# A minibinder against a pectinesterase inhibitor domain

The target was a pectinesterase inhibitor domain-containing protein from Malvaceae.

Target sequence: MASQSHFINVIFTILFLSINVFSPSRVSASKALIAKVCGDDAILDHDFCLKALSNAQANAAKSVNQLVDVAMKEAVAKAHTTLKIIVEMMKKPSSPATLDALKTCQNVYKNSIRSFGMISDELSEDAMSANYDVSLIGPDAETCIKALAAASVNAPEIANGNHDLQYFSSLGHGMTAKMN

Starting binder, 71 residues: QISPEERALLEKLYEELLRELEAAESGGPPPPSAPPSRRGRTPAHRKRNLFRFQRAVDKGDVSMALEIYNA

All structures and binding outcomes here were computed, and none was measured experimentally.

## The third helix at the target's Y132

The first candidate altered the binder by M64I, replacing a methionine that rested against the target's Y132. Its predicted grip stayed about the same, and the starting design remained the parent, the best design so far. Isoleucine kept the contact, suggesting that either flexible or branched nonpolar chains could fit here.

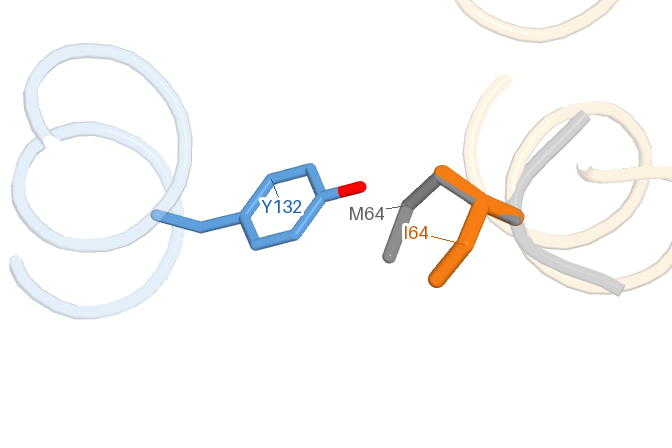
M64I beside target Y132, with the old side chain gray, the new one orange and target residues blue. Dashes in these pictures mark polar contacts in a single prediction; the discussion ignores those that don't recur across predictions.

## The face of the second helix

R52F+R55V+K59R changed basic residues that formed salt bridges with the target: R52 with E122 and D133, R55 with D133, and K59 with D140. The candidate was predicted to hold on far more loosely than the parent, with no reliable placement. Removing both arginines probably left the acidic patch poorly matched.

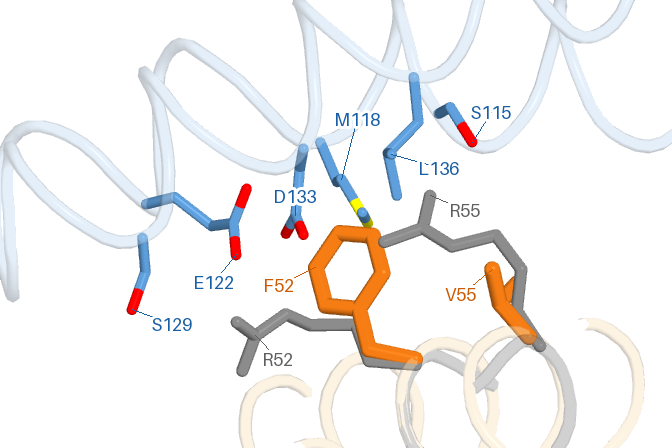
R52F and R55V laid onto the parent's pose, near target M118, E122, D133 and L136.

F51P+R55L replaced a ring lying against target N111, R114 and M118, and an arginine that engaged S115 and L136 besides D133. The pair sharply reduced predicted binding, leaving the geometry uncertain. Proline may have disrupted the helix, and leucine could not supply arginine's polar bonds.

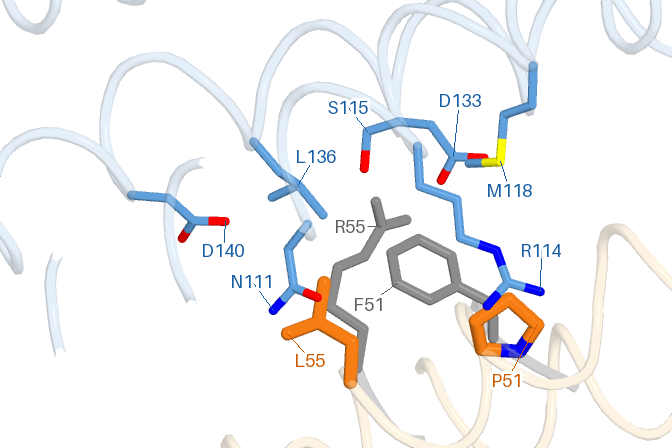
F51P and R55L laid onto the parent's pose, near target R114, S115, M118 and D133.

F51M+K59Q+M64R changed the binder's contacts with target M118, D140 and Y132, respectively. The model indicated severely impaired binding and settled on no convincing complex. The loss of a ring, the loss of a charge and a new charge beside Y132 were all possible causes.

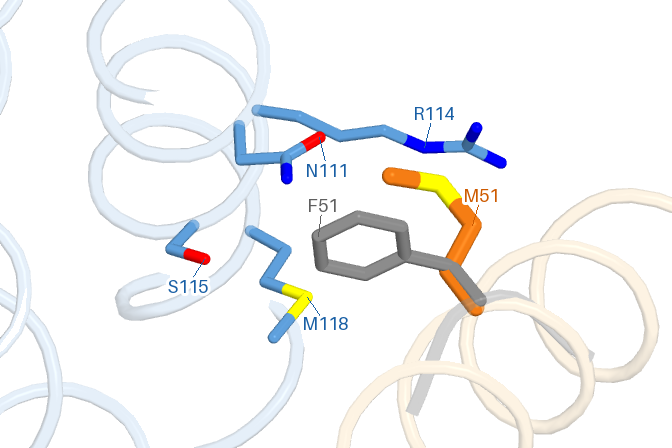
F51M laid onto the parent's pose, near target N111, R114, S115 and M118.

F51I altered only the residue lying on target N111, R114 and M118. The predicted grip loosened greatly, and the binder could not be positioned reliably. Since isoleucine is also hydrophobic, the site apparently needed something more, perhaps the flat face of a ring.

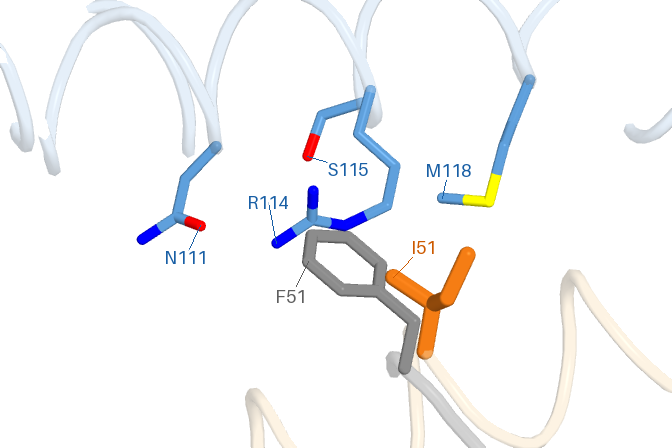
F51I among target N111, R114, S115 and M118.

H45N+R48N+R55Y replaced a histidine grazing target E125 and arginines paired with E125 and D133. The candidate was expected to hold on much more weakly than the parent, and its orientation was unresolved. Neutral side chains could not preserve those salt bridges, a plausible cause.

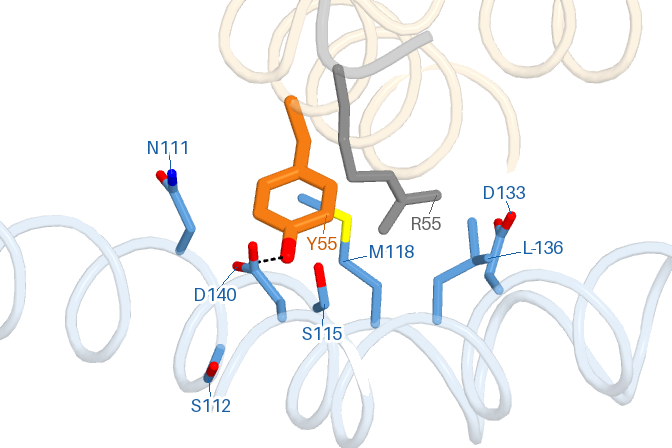
R55Y near target S115, M118, D133, L136 and D140.

H45F+F51L+K59R changed the glancing contact with target E125, the ring on M118 and the lysine paired with D140. Together they cut predicted binding steeply, with no dependable structure emerging. Losing the ring again was a likely contributor, although it was not isolated.

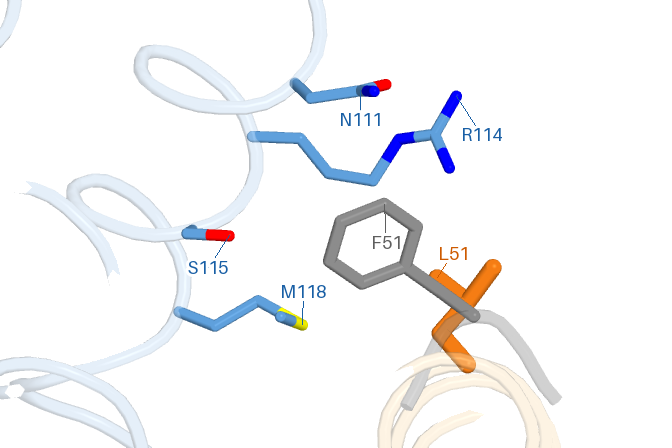
F51L among target N111, R114, S115 and M118.

## Around the target's Y132 and D140

M64F replaced the methionine against target Y132. The model indicated impaired binding, so the parent stayed. Phenylalanine still touched Y132, and the contacts did not explain the loss; a rigid, bulky ring may have fitted less well than methionine or isoleucine.

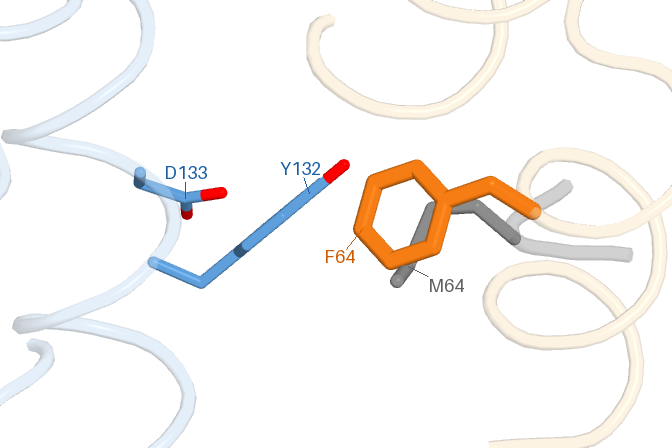
M64F near target Y132 and D133.

K59H replaced the lysine that lay on target L136 and formed a salt bridge with D140. The predicted grip tightened greatly, and this candidate became the parent. Histidine packed against L136 and P139 and hydrogen-bonded to D140. Binder R55 exchanged its contacts with S115, D133 and L136 for a salt bridge to D140, while binder D61 reached Y132. A compact polar ring seemed to suit this junction of nonpolar surface and carboxylate.

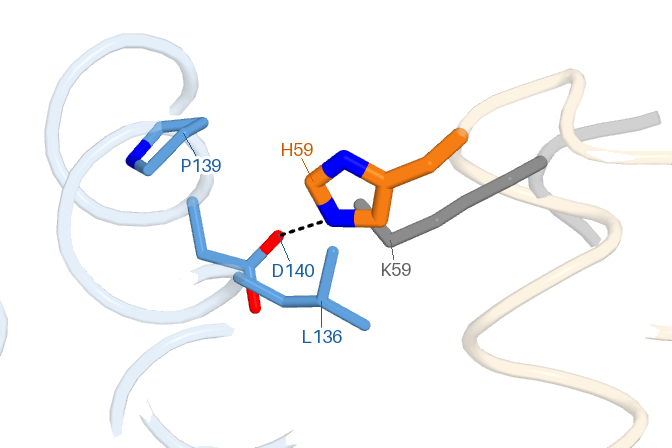
K59H beside target L136, P139 and D140.

## Along the target's acidic patch

R52Q+R55S removed the arginines paired with target E122 and D133 and, in the new parent, D140. The candidate was predicted to hold on far more loosely, without a trustworthy arrangement. Uncharged polar groups apparently could not stand in for both arginines at once.

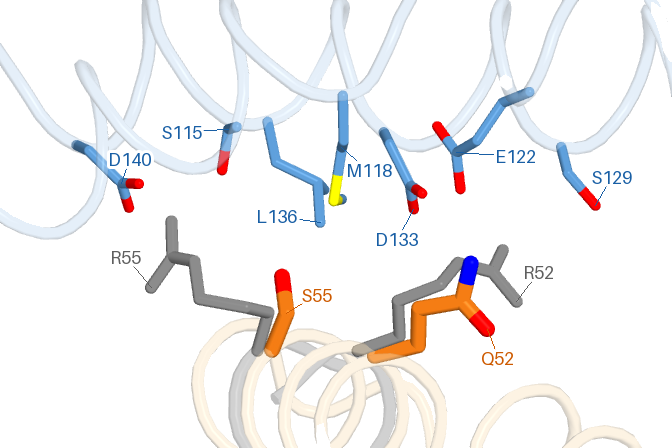
R52Q and R55S laid onto the parent's pose, near target E122, D133 and D140.

G28L+R52I changed a loop glycine with no persistent target contact and the arginine that touched target M118 and paired with E122 and D133. The combination boosted predicted binding and became the parent. I52 packed against E122 and D133, while L28 made no lasting contact. Binder H45 settled against E125 and R48 gained a salt bridge to D121, although K47 lost its backbone hydrogen bond to R114 and F51 left N111. The salt bridges of R52 were thus dispensable here, but neither mutation could be credited alone.

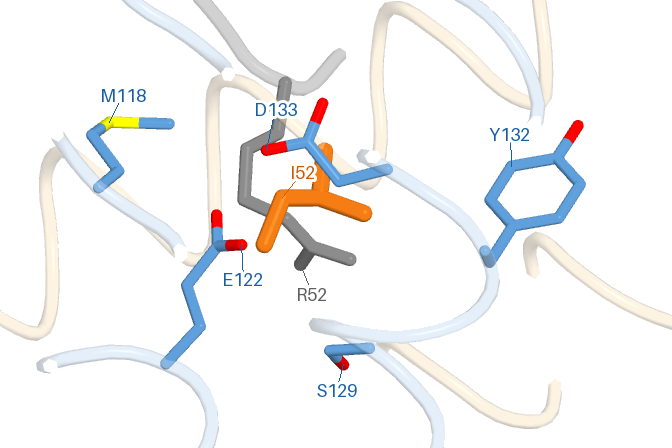
R52I among target M118, E122, S129, Y132 and D133.

H45Y+H59Y replaced histidines resting on target E125 and L136. The model indicated weaker binding, and the parent was kept. Both tyrosines preserved those contacts, and Y59 also touched P139 and hydrogen-bonded to the side chain and backbone of D140. These added contacts left the decline unexplained.

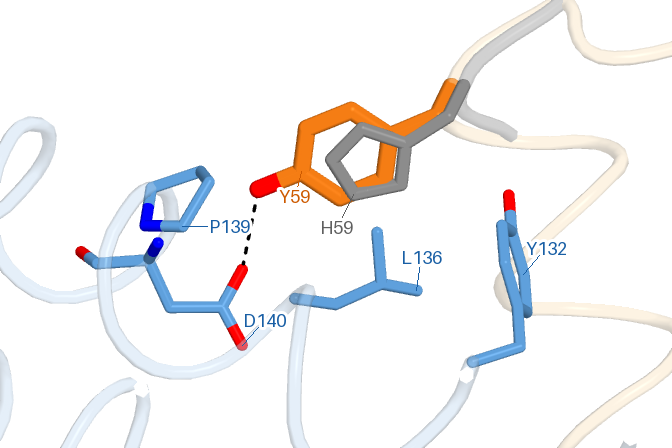
H59Y near target Y132, L136, P139 and D140.

R55V altered only the arginine that now lay along target L136 and paired with D140. The predicted grip loosened drastically, and no clear binding mode remained. Valine presumably lacked both the reach and the charge required, which could also account for much of the damage in earlier candidates lacking R55.

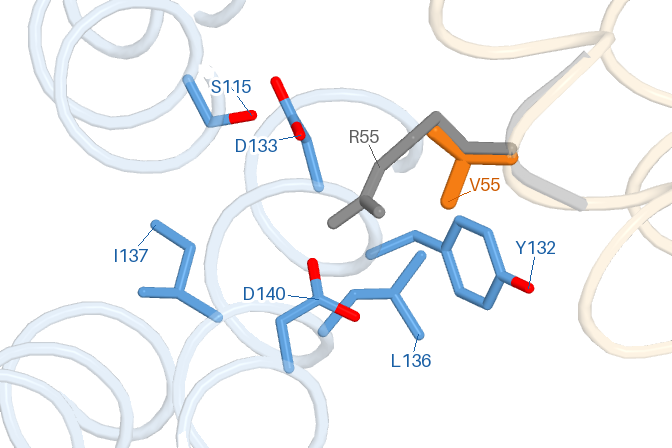
R55V laid onto the parent's pose, near target D133, L136 and D140.

R48D+F51V+I68L changed the arginine paired with target D121 and E125, the ring on R114 and M118, and an isoleucine against Y132. The candidate was expected to hold on far more loosely than the parent. D48 still touched M118 but sat near the like charges of E122 and E125, and V51 only brushed R114. Repulsion and lost packing probably outweighed the new contacts of binder L68 with S129, I52 with Y132 and E67 with M128.

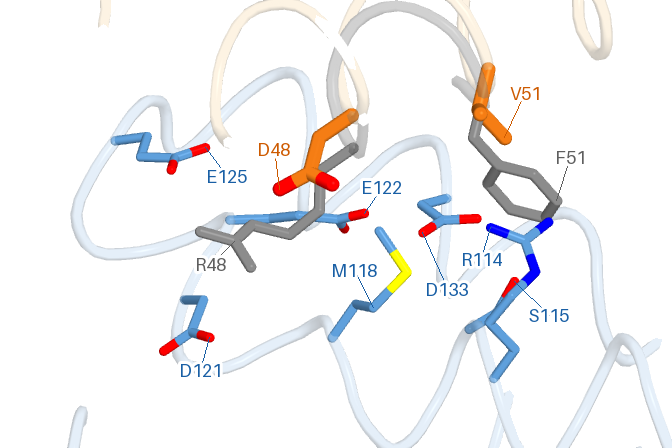
R48D and F51V near target R114, M118, D121, E122 and E125.

## Between the target's S115 and D133

F51H replaced the phenylalanine on target R114 and M118. It left predicted binding essentially unchanged and was not carried forward. Histidine kept both contacts, packed against S115 and hydrogen-bonded to S115 and D133, while binder R48 reached E122. This supported the idea that a flat ring mattered more than hydrophobicity.

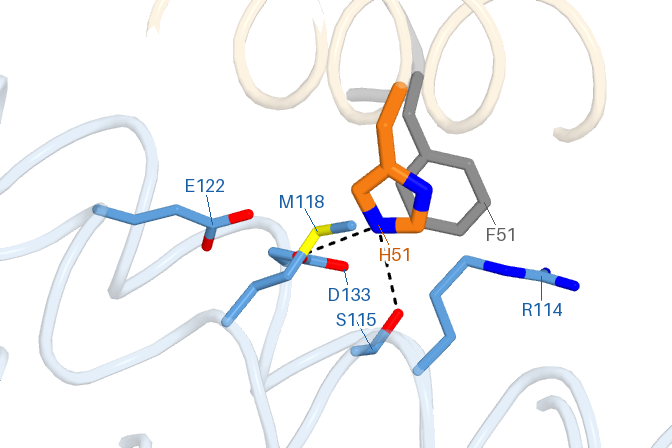
F51H among target R114, S115, M118 and D133.

H45R+I52V+R55P changed residues touching target E125, E122 and D133, and L136 and D140, respectively. The model indicated greatly impaired binding and gave no credible placement. Losing R55 was the likeliest cause, perhaps compounded by a proline within the helix.

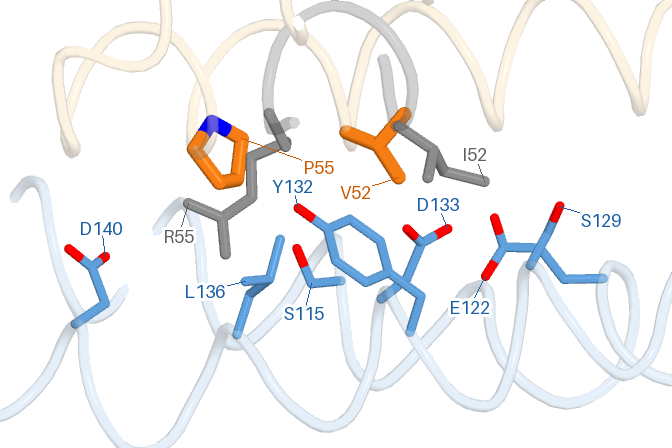
I52V and R55P near target E122, D133, L136 and D140.

F51H+I52V+V62A altered the ring on target R114 and M118, the isoleucine against E122 and D133, and a third-helix valine with no sustained target contact. The predicted grip tightened, and all three mutations were kept. H51 again hydrogen-bonded to S115 and D133, V52 added S129 to its contacts, and A62 remained uninvolved. Binder R48 reached E122 and E67 reached M128. Because F51H alone had been neutral, the gain probably required one or both of the smaller side chains, possibly acting with the histidine.

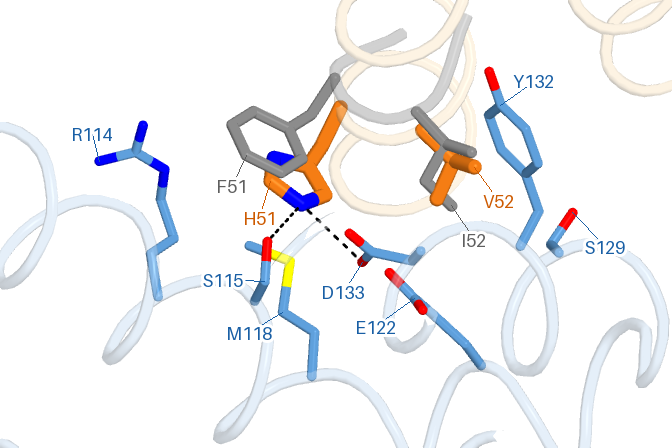
F51H and I52V among target R114, S115, M118, E122, S129 and D133.

## What the target wants from a binder

That candidate was the best overall. It differed from the start by G28L+F51H+R52V+K59H+V62A and was predicted to bind far better, through a confidently modelled interface.

Final binder: QISPEERALLEKLYEELLRELEAAESGLPPPPSAPPSRRGRTPAHRKRNLHVFQRAVDHGDASMALEIYNA

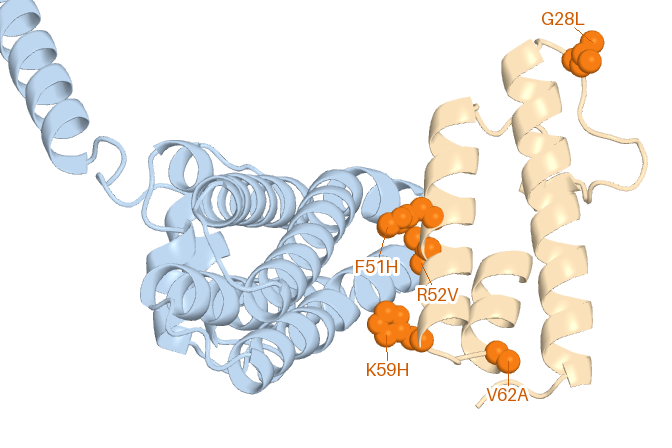
The final complex, with the target pale blue, the binder pale orange and side chains that differ from the start as orange spheres.

The predictions favored a second helix presenting arginines at 48 and 55. In the final model, R48 paired with target D121 and E125, while R55 paired with D133 and D140 and also engaged S115 and L136. Between them, position 51 favored a ring, phenylalanine or histidine, against R114 and M118. Position 52 did not need a charge, and held valine in the best design. Histidine at 59, against L136 and D140, gave the clearest gain from a single mutation.

Beside this helix, methionine or isoleucine at 64 suited target Y132, which binder A56, D61 and I68 also contacted. The predictions argued against replacing R55, putting an aliphatic residue at 51 or placing phenylalanine at 64. On the less direct evidence of combined mutations, they also disfavored an acid at 48, prolines in the second helix, and tyrosines at 45 and 59 together.